Substitutions at the interface of a nanobody with Tautonia KdpE

The site considered here on KdpE, the KDP operon transcriptional regulatory protein of Tautonia, poses a problem of mixed chemistry. Proline-containing loops and aliphatic side chains lie beside charged residues and exposed backbone, so a binder must cover nonpolar surface without stranding polar groups away from water. All structures and binding outcomes described here are computational predictions, and none comes from an assay.

Target sequence: MDTADAPPISPEPPGRPGDGRSILLVEDNRDIARVLSSLLTRAGYRVVTAAGVDDATRVGSACGPFDLLISDLSLPDGSGLDLMRRLGPIPGIAVSGYSTEVDLKECLEAGFIDLLAKPVTFSDLETTIRRVLG

Starting nanobody (VHH): QVQLQESGGGLVQPGGSLRLSCAASGSIVSILQAGWYRQAPGKQREQVATINLGGFTRYADSVKGRFTISRDNAKNTVYLQMNSLKPEDTAVYYCNAHPRPESGKVENSWGQGTQVTVSS

In silico complex, binder last:
């Protein structure tokens, strides 16, 4: 537990992981999005959610910039790959039910840097976020 | 573990140019996303430019039109061409990259930094 008034014990990272860093979470299942958003917010991230490609594109313009994109690859109105291409180069974590070598190659070429298989636990997600954001 | 080595910093007059390089060493398939960040004394680190595997780029507003990020995938190296340098560009410049090793998980690596000083 960090104290707000004390200097960091270690000179390594400035502040806590998730301290003000922003995440765009693109998930069409409302209950999953709410739970993940709540957990990420408690971990110190600023979270904005979107339910699809068009929604996320609008939110990305209006509420950005974001430090991290977390997106399903299959969304009701399109592909998370196309979304990543529209939003530009930000760190991204793709979420997929199944992946093949072709799917992974396409994810990386679109700009994602990691891929998580569904079902995603918060523990795995947070570990991946910390590895990606450092 | 992948290591990043920055080079190309130095002292330059206003209006001058420098080219920073960030070379990744180790057994890697590719560098996925990479970027340059800078930190002046007493200030927070800020993003300068990023590039992903597909070649898409993003720049801080303060450097647009003056700086260009690029990559050479065959050499696992990322570059920052800095033109029309100003005293406010003075900072330690850090490379950050997400290398994908031949085996194992994507990493998040930082270089040790290279000093850029712009003064008369």
């Amino acid at each position: 537990m960090d104290t707000a008034d004390a200097p960091p014990i270690s000179p390594e990272p400035p502040g806590r992981p998730g301290d003000g860093r922003s995440i765009l979470l693109v998930e069409d299942n409302r209950d999953i999005a709410r739970v993940l958003s709540s957990l990420l917010t408690r971990a110190g991230y600023r979270v904005v959610t979107a339910a699809g490609v068009d929604d996320a594109t609008r939110v990305g313009s209006a509420c950005g910039p974001f430090d991290l994109l977390i997106s399903d690859l299959s969304l009701p109105d399109g592909s998370g790959l196309d979304l990543m291409r529209r939003l530009g180069p930000i760190p991204g974590i793709a979420v997929s039910g199944y992946s093949t070598e072709v799917d992974l190659k396409e994810c990386l070429e679109a700009g994602f840097i990691d891929l998580l298989a569904k079902p995603v636990t918060f523990s795995d997600l947070e570990t991946t976020i910390r590895r990606v954001l450092g | 573990q992948v290591q990043l080595q920055e080079s190309g910093g130095g002292l330059v007059q206003p209006g001058g140019s420098l080219r920073l390089s960030c070379a990744a060493s180790g057994s890697i398939v590719s560098i996925l996303q990479a970027g340059w960040y800078r930190q002046a004394p007493g200030k927070q680190r800020e993003q300068v430019a990023t590039i992903n595997l597909g070649g898409f780029t993003r720049y801080a507003d303060s450097v647009k039109g003056r700086f260009t990020i690029s990559r050479d995938n065959a050499k696992n190296t990322v570059y920052l061409q800095m033109n029309s340098l100003k005293p406010e560009d003075t900072a330690v410049y850090y490379c950050n990259a997400h290398p994908r090793p031949e085996s194992g998980k994507v990493e998040n690596s930082w270089g040790q930094g290279t000093q850029v000083t712009v003064s008369s």

Residues are numbered sequentially along each chain, not by an antibody scheme. Every substitution is in the binder, and each mutant is made from and compared with the best design so far, called the reference.

(1) R58Y replaces a CDR2 arginine that hydrogen-bonds to the backbone of target L87 and rests on target P89. Its predicted effect on binding, judged against the reference, is a reduction. The mutant has no well-defined binding mode, so the cause is uncertain, though a rigid ring may fit poorly beside this loop. R58 stays.

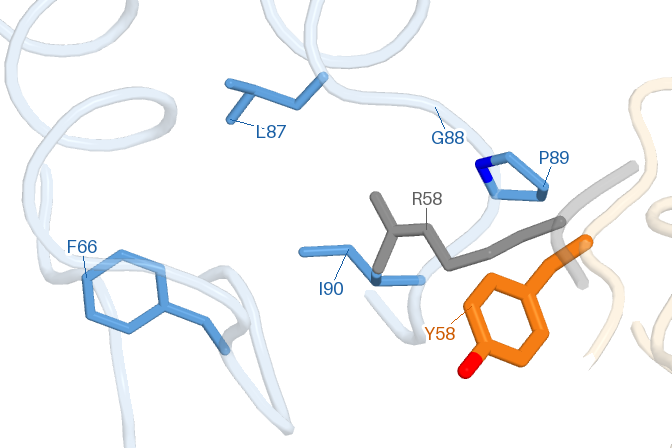
R58Y near target L87, G88 and P89, with the old side chain gray, the new one orange and target residues blue. Each close-up shows one of several predicted models, with close polar atoms joined by dashes; only those that persist from model to model count as bonds in the text.

(2) Q33Y changes a CDR1 glutamine lying against target I90 and P91. In silico, the mutant's affinity improves greatly over the reference. Tyrosine keeps both contacts and adds target P89, although binder L53 loses target E109 and binder R100 loses target L108. A ring probably suits this nonpolar stretch better than an amide does. The mutant becomes the reference.

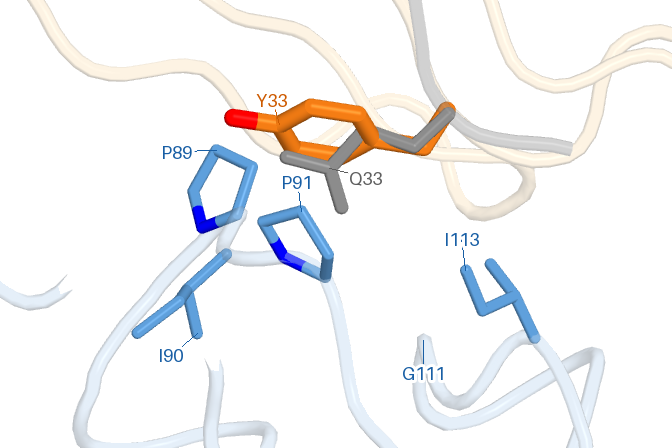
Q33Y beside target P89, I90 and P91.

(3) V106N alters a CDR3 valine that, in this reference, only grazes target I113, D114, R131 and V132. Carrying it, the binder is predicted to interact far more weakly than the reference does. No reliable placement emerges. The valine's light contacts do not explain so large a loss, and it may instead help shape CDR3. V106 is retained.

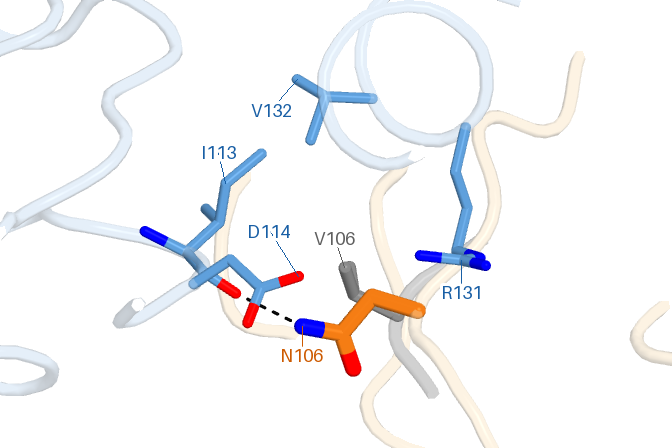
V106N with target I113, D114, R131 and V132.

(4) Y33L and R58S together replace the tyrosine on target P89, I90 and P91 and the arginine touching target L87 and P89. Binding is expected to increase relative to the reference. The binder shifts, with L33 covering the same three residues and S58 touching target P89 without the arginine's backbone hydrogen bond. Smaller side chains may let it settle more closely, but neither substitution can be credited alone. Both are carried forward.

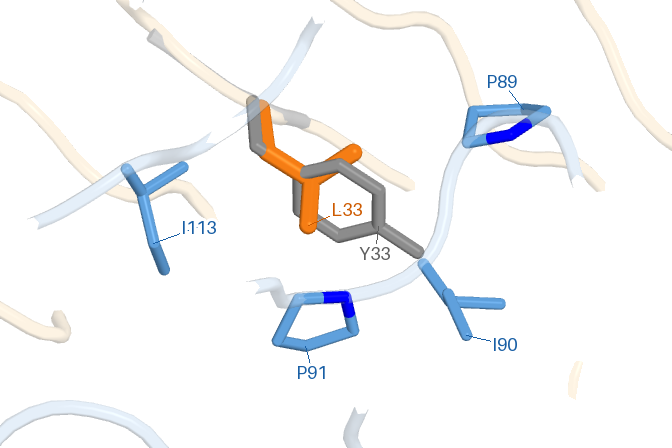
Y33L beside target P89, I90, P91 and I113.

(5) S58R and N108D change the serine on target P89 and a CDR3 asparagine that hydrogen-bonds to the backbone of target V132 and L133. Their computed effect is a large reduction in binding, and the mutant finds no dependable orientation. Aspartate cannot donate hydrogen bonds to backbone carbonyls, a plausible cause, although the restored arginine may also contribute. Neither is kept.

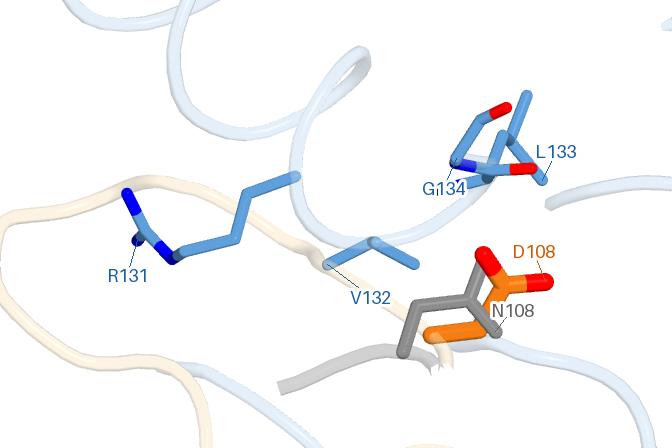
N108D near target V132, L133 and G134, with the mutant laid onto the earlier design's pose.

(6) H98R replaces a CDR3 histidine that sits against target I113 and V132 and hydrogen-bonds to the latter's backbone. Modelled affinity declines sharply relative to the reference. The complex is too uncertain to assign new contacts. A long, charged side chain probably cannot reproduce the compact ring's combination of packing and hydrogen bonding. H98 stays.

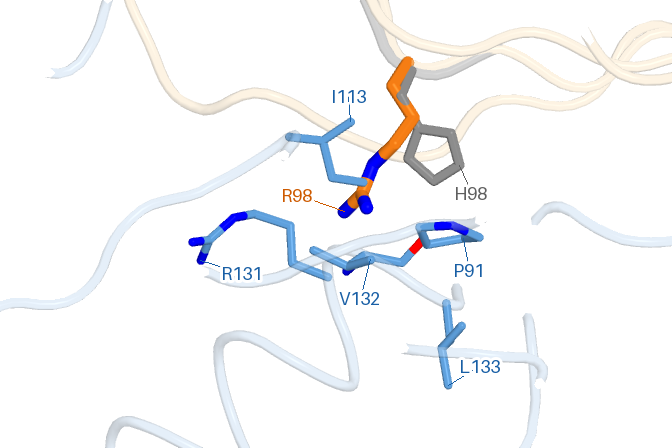
H98R near target I113, R131 and V132, with the mutant superimposed on the earlier pose.

(7) V106K changes the valine, which now touches target D114 and makes a backbone hydrogen bond to target R131. With lysine, the binder forms a much weaker predicted interaction than the reference and has no settled placement. The nearby carboxylate does not appear to compensate for putting a long, charged residue where a compact one sat. The reference is unchanged.

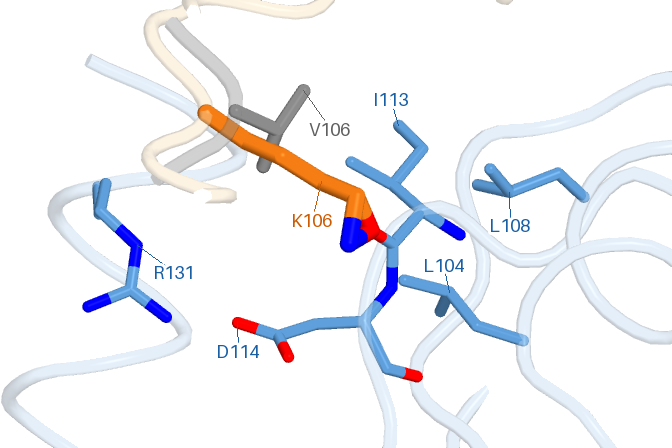
V106K with target I113, D114 and R131.

(8) L32Q replaces a CDR1 leucine nestled against target L108 and I113. Binding is expected to decrease relative to the reference. The binder moves, and glutamine keeps only target L108, while binder V106 picks up target I113. A polar amide is probably a poorer partner for these two aliphatic side chains. L32 is retained.

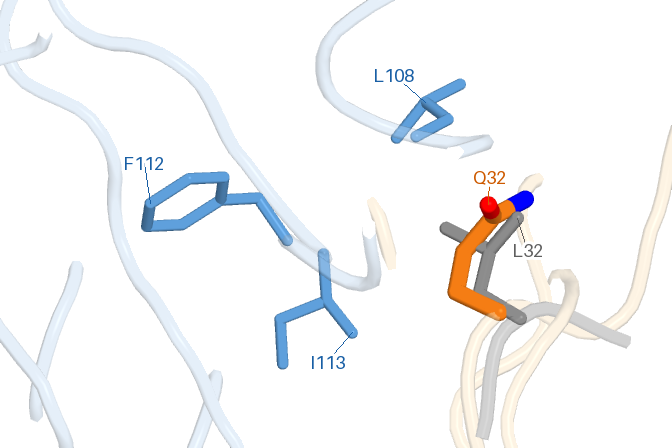
L32Q beside target L108, F112 and I113.

(9) V106L lengthens the residue touching target D114 and R131 by one carbon. The predicted effect on binding is a large reduction. Leucine reaches target I113 as well as D114, but the binder shifts and the backbone hydrogen bond to target R131 disappears. Taken with the asparagine and lysine mutants, this suggests that valine's small, β-branched shape matters beyond its hydrophobicity. V106 stays.

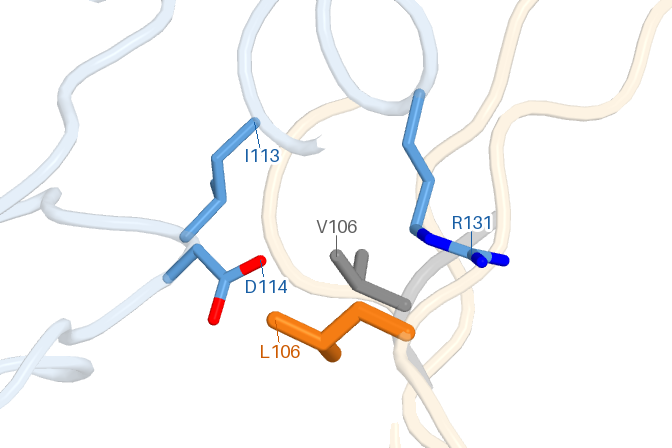
V106L among target I113, D114 and R131.

(10) L32I exchanges the leucine on target L108 and I113 for its isomer. In silico, affinity falls far below that of the reference. Isoleucine touches the same pair, while binder V106 trades target D114 for I113. These changes hardly account for the size of the loss, though branching nearer the backbone may spoil the fit. The substitution is dropped.

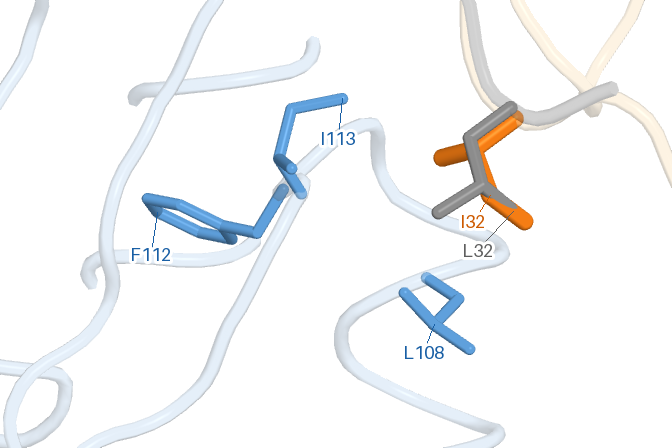
L32I with target L108, F112 and I113.

(11) T50Y and H98Y replace a CDR2 threonine that touches target P89 and hydrogen-bonds to its backbone, and the histidine on target I113 and V132. Carrying both, the binder is predicted to engage the target far more weakly than the reference does. No trustworthy arrangement is found. Either tyrosine could crowd the interface, and their effects cannot be separated. Neither is kept.

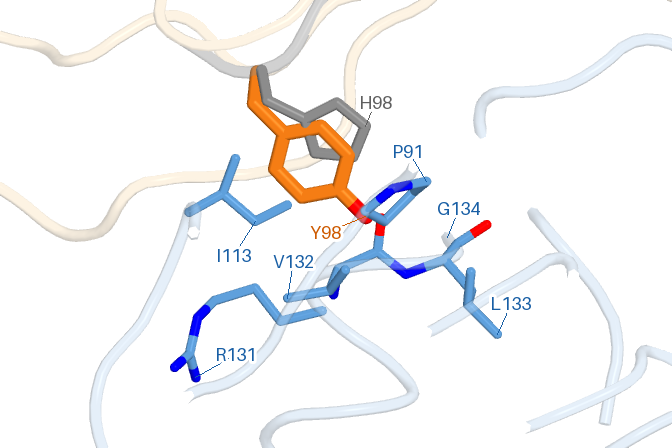
H98Y near target P91, I113 and V132, with the mutant laid onto the earlier pose.

(12) T50A trims the same threonine, removing its means of hydrogen bonding to the backbone of target P89. Binding is expected to increase relative to the reference. Alanine still touches that proline, and binder F56 gains a contact with target R85. The hydrogen bond may not have repaid the cost of burying a hydroxyl, or the smaller residue may seat CDR2 better. This mutant becomes the reference.

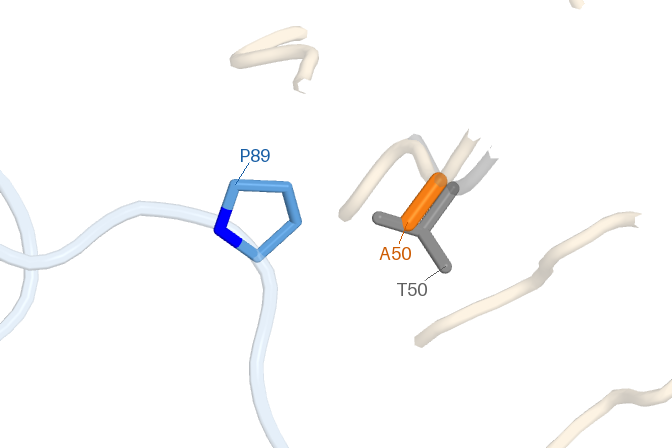
T50A next to target P89.

(13) I51L and R100K change a CDR2 isoleucine that just brushes target P89 and a CDR3 arginine that again lies on target L108. Their computed effect on binding is about neutral. L51 remains marginal to the interface, and K100 has no persistent partner. The arginine's packing therefore seems dispensable, unless the two substitutions offset each other. The reference is unchanged.

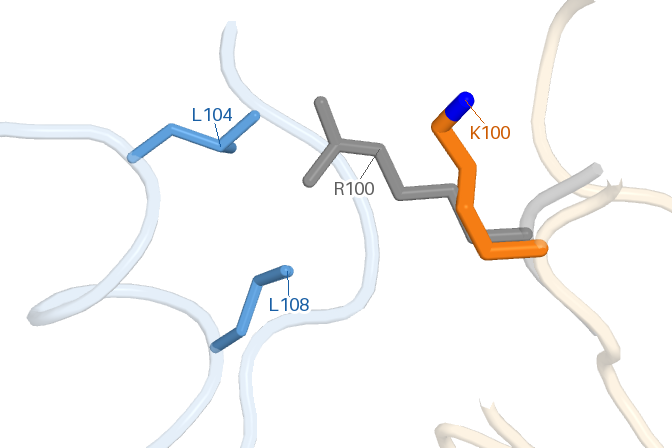
R100K near target L104 and L108.

(14) L33I isomerizes the leucine spanning target P89, I90 and P91. The mutant's modelled affinity declines steeply relative to the reference. All three contacts persist, so they offer no explanation. Leucine and tyrosine both branch farther from the backbone than isoleucine, which may help them lie against this loop. L33 stays.

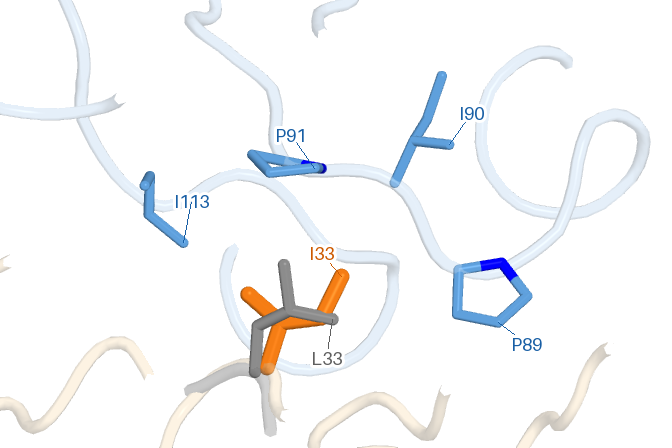
L33I beside target P89, I90 and P91.

(15) R100N replaces the arginine resting on target L108 with a short, neutral amide. The binder then forms a weaker predicted interaction than the reference. Asparagine scarcely reaches that leucine. Since lysine also loses the contact yet is tolerated alongside I51L, length or positive charge may matter more than this packing. R100 is retained.

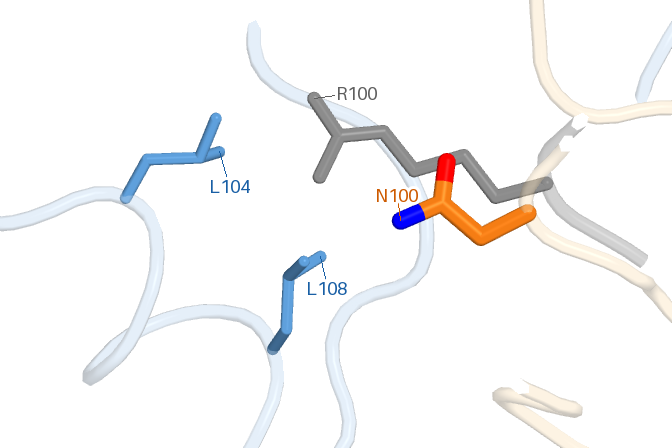
R100N with target L104 and L108.

(16) L33D puts a carboxylate in place of the leucine on target P89, I90 and P91. Binding is expected to decrease greatly relative to the reference. The binder is displaced, D33 makes no lasting contact, and binder F56 loses target R85. The likely cause is the cost of burying a charge against a nonpolar loop. The substitution is not kept.

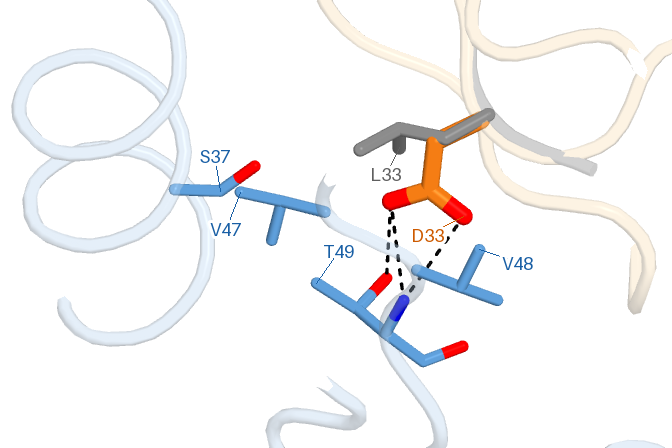
L33D with target S37, V47, V48 and T49, with the old binder laid onto the new pose.

The best design overall is mutant 12, which differs from the start by Q33L, T50A and R58S. Its predicted binding is far better than that of the starting nanobody, and its interface is modelled with confidence.

Final sequence: QVQLQESGGGLVQPGGSLRLSCAASGSIVSILLAGWYRQAPGKQREQVAAINLGGFTSYADSVKGRFTISRDNAKNTVYLQMNSLKPEDTAVYYCNAHPRPESGKVENSWGQGTQVTVSS

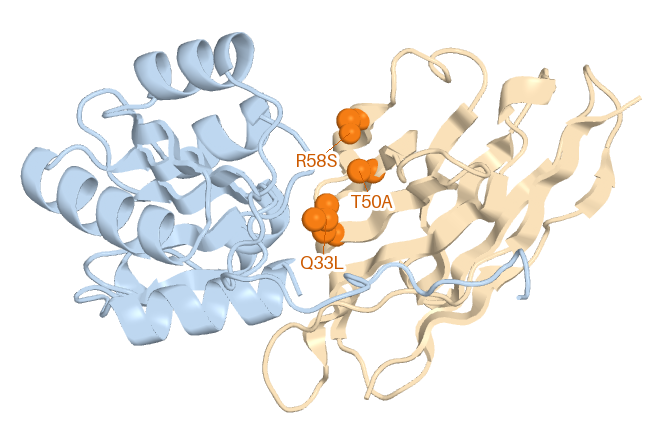
The final complex, with the target pale blue, the binder pale orange and the side chains that differ from the start as orange spheres.

Against the target's P89 to P91 loop, the predictions favor a nonpolar side chain at binder position 33 with small residues nearby. The best combination tried is L33, A50 and S58, although L33 and S58 are only introduced together. Binder N52 also touches this loop, and binder F56 reaches target R85. On the patch formed by target L108 and I113, binder position 32 favors leucine. Isoleucine is disfavored at both 32 and 33, as are glutamine at 32, aspartate at 33 and tyrosine at 58.

At the target's C-terminal end, the predictions favor keeping binder H98 and N108, which hydrogen-bond to exposed backbone, though N108 is never varied alone. Binder position 106 favors valine over the polar, charged and larger replacements tried, even though it is not a prominent contact in the final complex, and position 100 appears to suit a long, basic residue. Added bulk or charge at binder position 98 is best avoided. Overall, the predictions favor closely fitted nonpolar side chains on the proline loop and aliphatic patch, with compact hydrogen-bonding groups facing the backbone of target V132 and L133.